Student: The target is a hypervirulence associated TUDOR domain-containing protein from Dikarya: MCDNKVTDKHENVINPGDYVGTKIRGGMHEGHVEEIIMDQKRAEEVAVKNPPKVRFKNKNGKMVAHNPSTLEINDTQ

The starting binder is an antibody Fv: VH: QVQLQESGPGLVKPSQTLSLTCSFSGFSLSTPGMIVGWIRQPSGKGLEWLAHIRSSGKKYYNPSLKSRLTISKDTSKNQVSLKITSVTAADTAVYFCARGQGSNLTSDSWGQGTLVTVSS VL: DIQMTQSTSSLSASVGDRVTITCRASQSIDSALNWYQQKPGKAVKLLIYWRKYLQSGVPSRFSGSGSGTDYTLTISSLQQEDFATYFCQQLKSIPLTFGQGTKLEIK

Modelled complex:
Amino acid sequence: MCDNKVTDKHENVINPGDYVGTKIRGGMHEGHVEEIIMDQKRAEEVAVKNPPKVRFKNKNGKMVAHNPSTLEINDTQ
Amino acid sequence: QVQLQESGPGLVKPSQTLSLTCSFSGFSLSTPGMIVGWIRQPSGKGLEWLAHIRSSGKKYYNPSLKSRLTISKDTSKNQVSLKITSVTAADTAVYFCARGQGSNLTSDSWGQGTLVTVSS
Amino acid sequence: DIQMTQSTSSLSASVGDRVTITCRASQSIDSALNWYQQKPGKAVKLLIYWRKYLQSGVPSRFSGSGSGTDYTLTISSLQQEDFATYFCQQLKSIPLTFGQGTKLEIK
Repeated sequence: MCDNKVTDKHENVINPGDYVGTKIRGGMHEGHVEEIIMDQKRAEEVAVKNPPKVRFKNKNGKMVAHNPSTLEINDTQ
Repeated sequence: QVQLQESGPGLVKPSQTLSLTCSFSGFSLSTPGMIVGWIRQPSGKGLEWLAHIRSSGKKYYNPSLKSRLTISKDTSKNQVSLKITSVTAADTAVYFCARGQGSNLTSDSWGQGTLVTVSS
Repeated sequence: DIQMTQSTSSLSASVGDRVTITCRASQSIDSALNWYQQKPGKAVKLLIYWRKYLQSGVPSRFSGSGSGTDYTLTISSLQQEDFATYFCQQLKSIPLTFGQGTKLEIK
């Protein structure tokens, strides 16, 4: 079976540990990827909708989840 | 099948410049998010990170060695080079190149290493 | 610089044993921790990245855990091919420092 991969808005592969970000209303969500959620069972366990989702801890400490295609990997750090 | 192979001079005299080349296949530095870097290991000792270069050209150096290190890439040849100036016996080590992908500098595929000895 | 300490430099174990190797960072590294396996004359292998994710092709008997400053690599049932030296590496900040290594030897 081929590796399941998700890509950011620029078609870069996203892996756990990568630093990602996206604009939101009123600011930005950004952080290190904790988990890539590919299936419905796992999505229900962590209370996210419509996999695939990229789940990460935002800089305020809260877990957020976003569609891969809305994210940008920040590799300038 | 990602493969990396280091090549170097084997023996270098003190005060000279050590030049290393990483030749790789199975990926390209034209692909966004790719990284290639260098790690070394003195005989019987631990691993020391030296430098990385991203496909974007962004470079990262170990601060303790930064004044002596130059990393560069040749995307069309699938090569990454490292130069270390003013070598001493402390630079004797096995030198590894490795690739990674993404924003962190994880080294997910390594070459077998090449021994460089600094000796008169 | 963040120092990585593997307090055990050498460990003896038998095939079938459960083995735990520990790694401590001098400051919090926020799960930015990889584990590598090294055998003489072979390319270094990534085993675990981002504290707990198994690299493709690595047997499921390997697992990683930890948080903050304290991290572990566990081999649930040691096999003959697992006798090697294991290194942790932090990726929180440059320089990307390694632990000193833990050599796993046959008892």

Where do they meet?

Tutor: All structures and effects here are computed predictions, not measurements. HC and LC mark the binder's heavy and light chains, each numbered sequentially.

LC Tyr49, Trp50 and Tyr53 gather around target Pro16, while LC Arg51 and Lys52 form salt bridges with target Glu34. HC Ser103 lies against target Asp18, and CDR-H2 meets the target's tail, Asp75 to Gln77. Each step modifies the best design so far, the parent.

Student: How does HC Lys58Asn alter recognition of the target?

Tutor: Predicted recognition improves greatly, and this becomes the parent. The lysine, in CDR-H2, hydrogen-bonds to the backbone of target Thr76, whereas the shorter, neutral asparagine has no lasting contact. Losing a bond does not explain the gain.

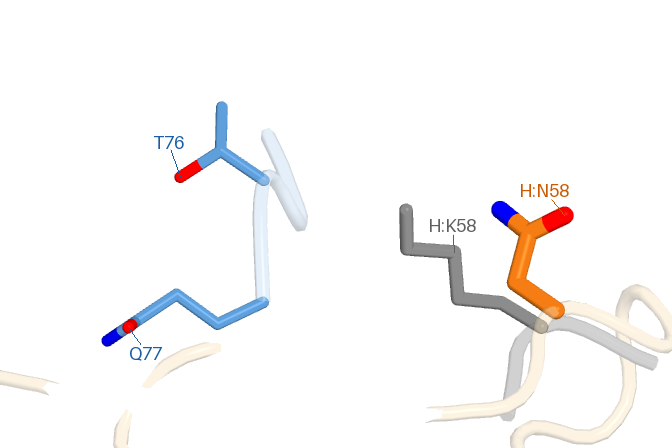
HC Lys58Asn near target Thr76 and Gln77, with the old side chain gray, the new one orange and target residues blue. Here and below, any dashes link polar atoms that lie close in one sampled model; the discussion ignores those that don't recur across predictions.

Student: Does HC Tyr60Met make it bind better?

Tutor: No, it is predicted to bind far worse, so the tyrosine stays. Both side chains rest against target Gln77 from CDR-H2. A flat, rigid ring may support that glutamine better than a flexible chain does.

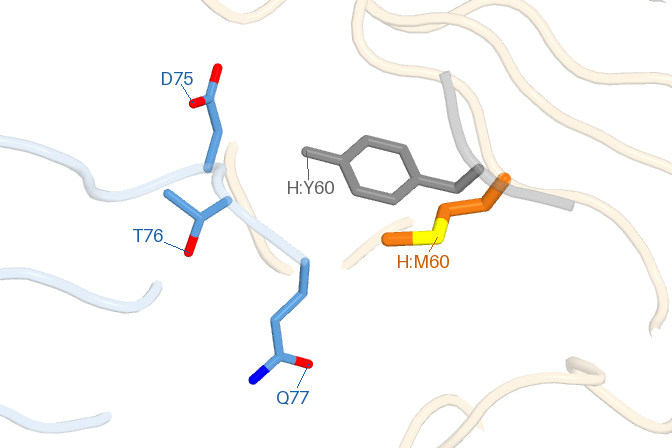
HC Tyr60Met beside target Asp75, Thr76 and Gln77.

Student: How would you describe the impact of HC Met34Val + HC Asn58Lys + LC Ala32Gly?

Tutor: Negative, by prediction, so the parent stands. The restored lysine bonds to the backbone of target Asp75 and Thr76, and LC Tyr49 reaches target Met1, but HC Tyr60 loses target Gln77. The other two positions, in CDR-H1 and CDR-L1, have no stable contact before or after. This agrees with the earlier preference for asparagine, though any of the three could contribute.

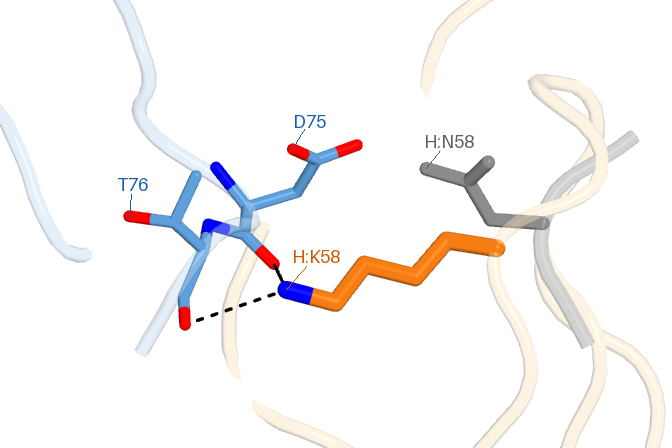
HC Asn58Lys beside target Asp75 and Thr76.

Student: Does HC Asn104Leu favour or disfavour binding?

Tutor: It strongly favours modelled binding and is carried forward. In CDR-H3, the asparagine only grazes target Gly17, while leucine settles against target Gln77. HC His52 and the backbone of HC Leu105 also gain contacts with that glutamine, and LC Trp50 bonds to the backbone of target Val33. A nonpolar side chain here may help seat the tail among the binder's loops.

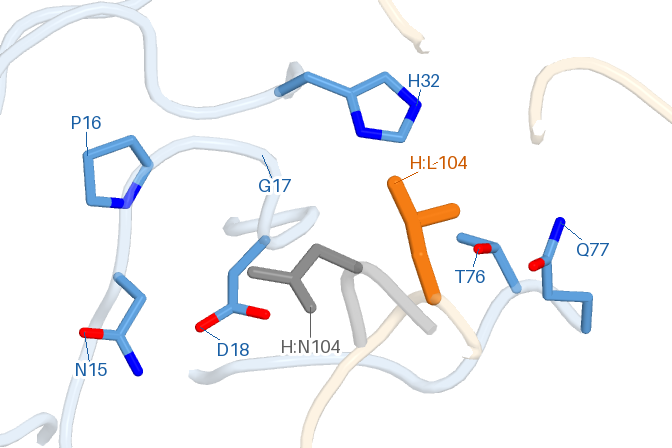
HC Asn104Leu with target Gly17, His32 and Gln77 among its neighbours.

Student: After HC Tyr60Gly, how well does it bind?

Tutor: Far less well, the prediction says, and the parent is kept. Glycine has no side chain to lay against target Gln77. HC His52 also stops packing there, and HC Arg54 trades its salt bridge with target Asp75 for a backbone bond. New contacts with target Met1 apparently cannot make up for a looser hold on the tail.

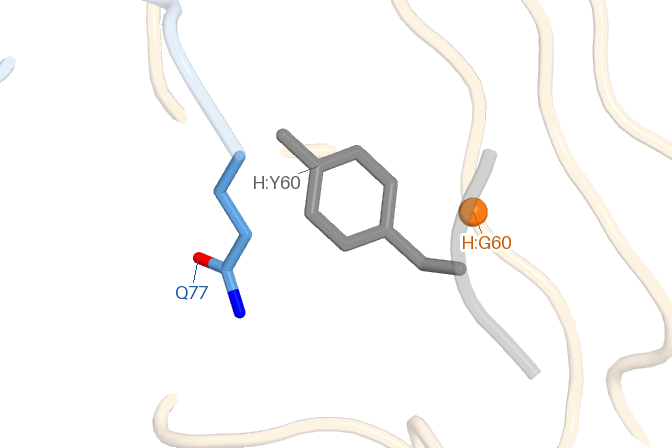
HC Tyr60Gly beside target Gln77.

Student: Is it correct that HC Leu104Tyr outperforms the parent?

Tutor: No, it is predicted to underperform, so leucine remains. Tyrosine keeps the contact with target Gln77 and adds target His32. However, HC His52 loses its bond to the target's Gln77 backbone, and HC Arg54 its salt bridge with target Asp75. The larger ring may gain its contact by disturbing more useful ones.

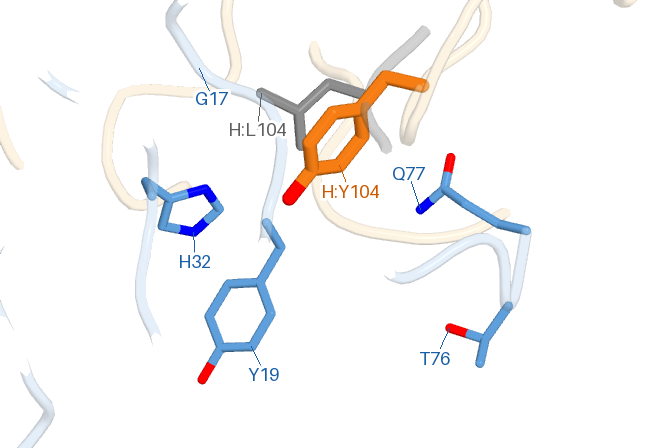
HC Leu104Tyr near target Tyr19, His32 and Gln77.

Student: What does LC Leu96Gly do to recognition?

Tutor: Computed recognition worsens sharply, and the substitution is dropped. This CDR-L3 leucine touches target Gln77, and glycine does not. LC Ile94 picks up a contact with that glutamine, but LC Trp50 loses its bond to target Val33. Glycine may leave a cavity or make the loop too flexible.

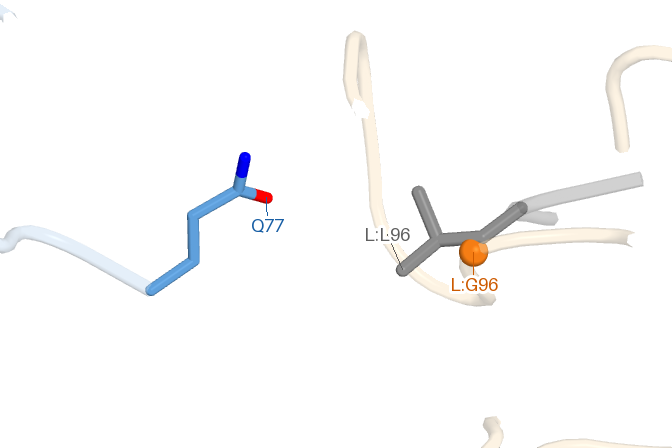
LC Leu96Gly beside target Gln77.

Student: Does HC Tyr60Phe + LC Lys52Asn + LC Lys92Arg bind better?

Tutor: No, predicted binding is far worse, and the parent stays. The variant cannot be placed reliably on the target, so its contacts are unknown. Phenylalanine removes the hydroxyl from the ring beside target Gln77, and asparagine removes a CDR-L2 charge paired with target Glu34. LC Lys92, in CDR-L3, has no regular contact to lose. The three effects cannot be separated.

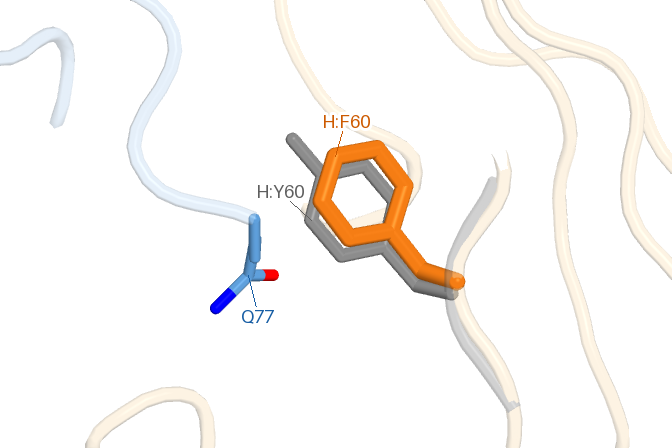
HC Tyr60Phe near target Gln77, with the variant superimposed on the parent's pose.

Student: What is the impact of HC Ser103Phe + LC Lys52Arg + LC Leu91Ile?

Tutor: Strongly negative in the prediction, so the set is discarded. Again, no dependable arrangement emerges. In the parent, HC Ser103 in CDR-H3 hydrogen-bonds with target Asp18, Tyr19, Asn74 and Thr76, LC Lys52 pairs with target Glu34, and the LC Leu91 backbone bonds to target Gln77. Phenylalanine lacks serine's hydroxyl and could crowd that network, but it is not tested alone.

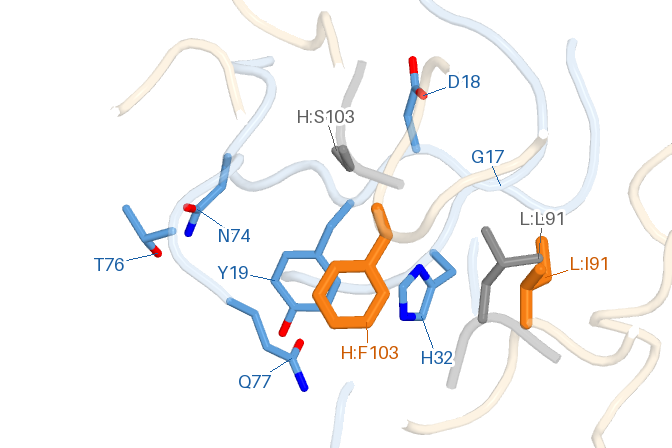
HC Ser103Phe + LC Leu91Ile near target Asp18, Tyr19, Asn74, Thr76 and Gln77.

Student: Comment on whether HC Leu105Ser + LC Leu33Phe + LC Lys52Arg favours binding.

Tutor: It favours predicted binding, and all three enter the parent. In CDR-H3, leucine bonds to target Gln77 through its own backbone, whereas serine can offer its hydroxyl to the glutamine's backbone. The backbones of HC Ser103 and Leu104 gain bonds to the same residue, and packing against it passes from HC Leu104 and LC Leu96 to LC Ile94. Arginine preserves the salt bridge with target Glu34, while LC position 33, in CDR-L1, makes no sustained contact either way. This step alone cannot assign the credit.

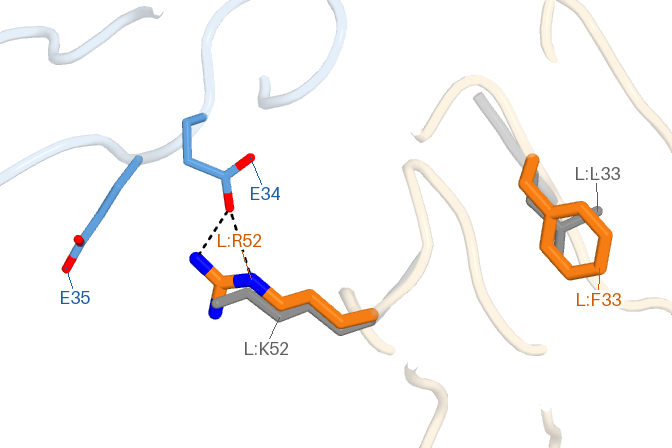
LC Lys52Arg + LC Leu33Phe, shown with target Glu34 and Glu35.

Student: How well does it bind after HC Tyr60Phe + LC Leu91Gln + LC Leu96Pro?

Tutor: It is expected to bind much less well, so none is kept. Each position relates to target Gln77 much as before, yet HC His52 no longer packs against that residue and HC Leu104 loses its backbone bond to it. The missing hydroxyl or a reshaped CDR-L3 might be responsible, but the contacts do not say which.

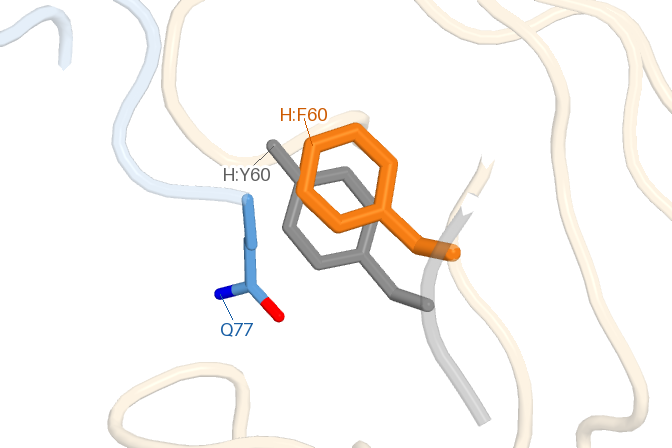
HC Tyr60Phe beside target Gln77.

Student: Is it fair to say HC Arg54Tyr outperforms the parent?

Tutor: No, it falls far short in the prediction, and arginine stays. This CDR-H2 arginine forms a salt bridge with target Asp75 and bonds to the backbone of target Gln77. Tyrosine still lies against the aspartate but makes neither interaction, and HC His52 loses its hold on the glutamine. Packing alone seems insufficient here.

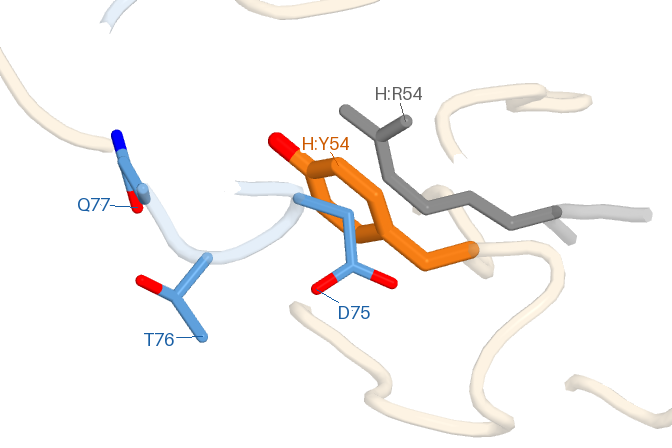
HC Arg54Tyr beside target Asp75, Thr76 and Gln77.

Student: How does HC Ser105Leu alter recognition?

Tutor: Modelled recognition worsens, so serine is retained. HC Leu104 and LC Leu96 regain their packing against target Gln77, but the backbones of HC Ser103 and Leu104 lose their bonds to it. This reversal isolates the serine from its two companion substitutions, and suggests that the hydrogen bonds it supports outweigh the packing.

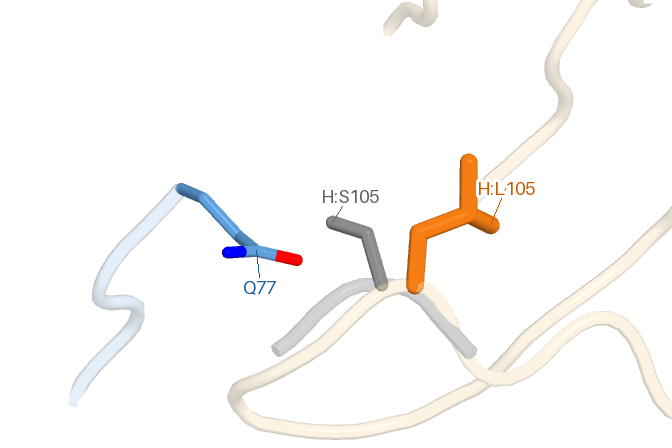
HC Ser105Leu beside target Gln77.

Student: Does HC Arg54Gln improve binding?

Tutor: No, computed binding drops steeply, leaving the parent unchanged. Glutamine touches target Asp75 without the salt bridge or the bond to target Gln77. The binder shifts, and HC His52 again lets go of the tail. Since aromatic and neutral polar replacements both fare poorly, arginine's charge and reach probably matter.

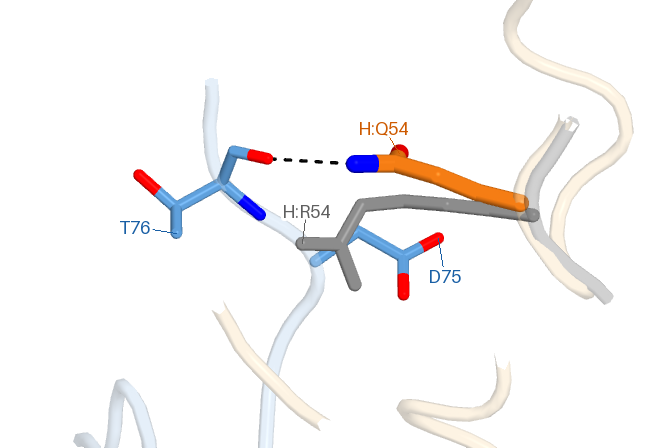
HC Arg54Gln near target Asp75 and Thr76, with the parent superimposed on the new pose.

Student: How would you describe the impact of HC Gly102Lys?

Tutor: Very negative, as predicted binding goes, so glycine stays. This CDR-H3 glycine only brushes target Asp18 and Asp75. Lysine adds a salt bridge with target Asp18 and hydrogen bonds to target Val13 and Asn15, but neighbouring HC Ser103 loses its backbone bonds to target Asp18 and Thr76. Glycine may permit a loop shape worth more than the added contacts.

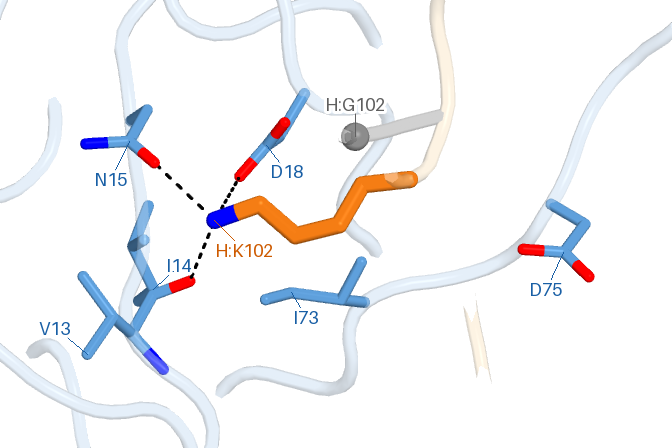
HC Gly102Lys near target Val13, Asn15, Asp18 and Asp75.

Student: Which design is best overall?

Tutor: The one carrying HC Lys58Asn + HC Asn104Leu + HC Leu105Ser + LC Leu33Phe + LC Lys52Arg. It is predicted to bind far better than the start, with a confidently modelled interface.

Its sequence is: VH: QVQLQESGPGLVKPSQTLSLTCSFSGFSLSTPGMIVGWIRQPSGKGLEWLAHIRSSGNKYYNPSLKSRLTISKDTSKNQVSLKITSVTAADTAVYFCARGQGSLSTSDSWGQGTLVTVSS VL: DIQMTQSTSSLSASVGDRVTITCRASQSIDSAFNWYQQKPGKAVKLLIYWRRYLQSGVPSRFSGSGSGTDYTLTISSLQQEDFATYFCQQLKSIPLTFGQGTKLEIK

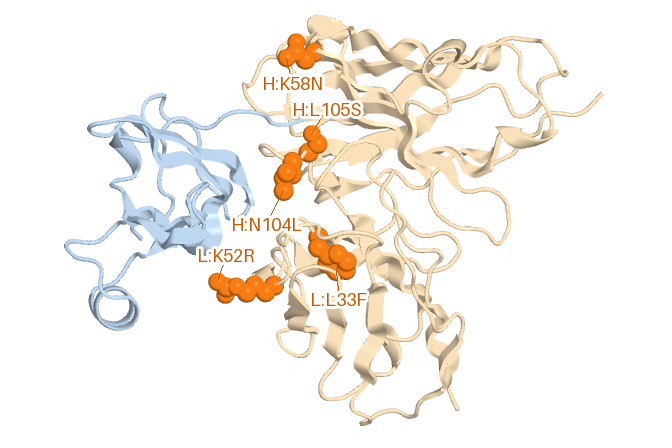
The final complex, with the target pale blue, the binder pale orange and side chains that differ from the start as orange spheres.

Student: What does this target want from a binder?

Tutor: The predictions favour a close hold on its tail. That means a long, positive side chain at HC 54 for target Asp75, with HC His52 and Tyr60 around target Gln77. In CDR-H3, they favour glycine at 102, leucine over asparagine or tyrosine at 104, and serine over leucine at 105, around the hydrogen-bonding HC Ser103. Asparagine is preferred to lysine at HC 58.

At the other patch, the best design keeps aromatic LC Tyr49, Trp50 and Tyr53 on target Pro16, and positive LC Arg51 and Arg52 at target Glu34, though no step tests these individually.

The predictions argue against neutralising HC 54, removing the ring at HC 60, cutting LC 96 back to glycine, or adding CDR-H3 bulk that gains contacts at the expense of existing backbone hydrogen bonds.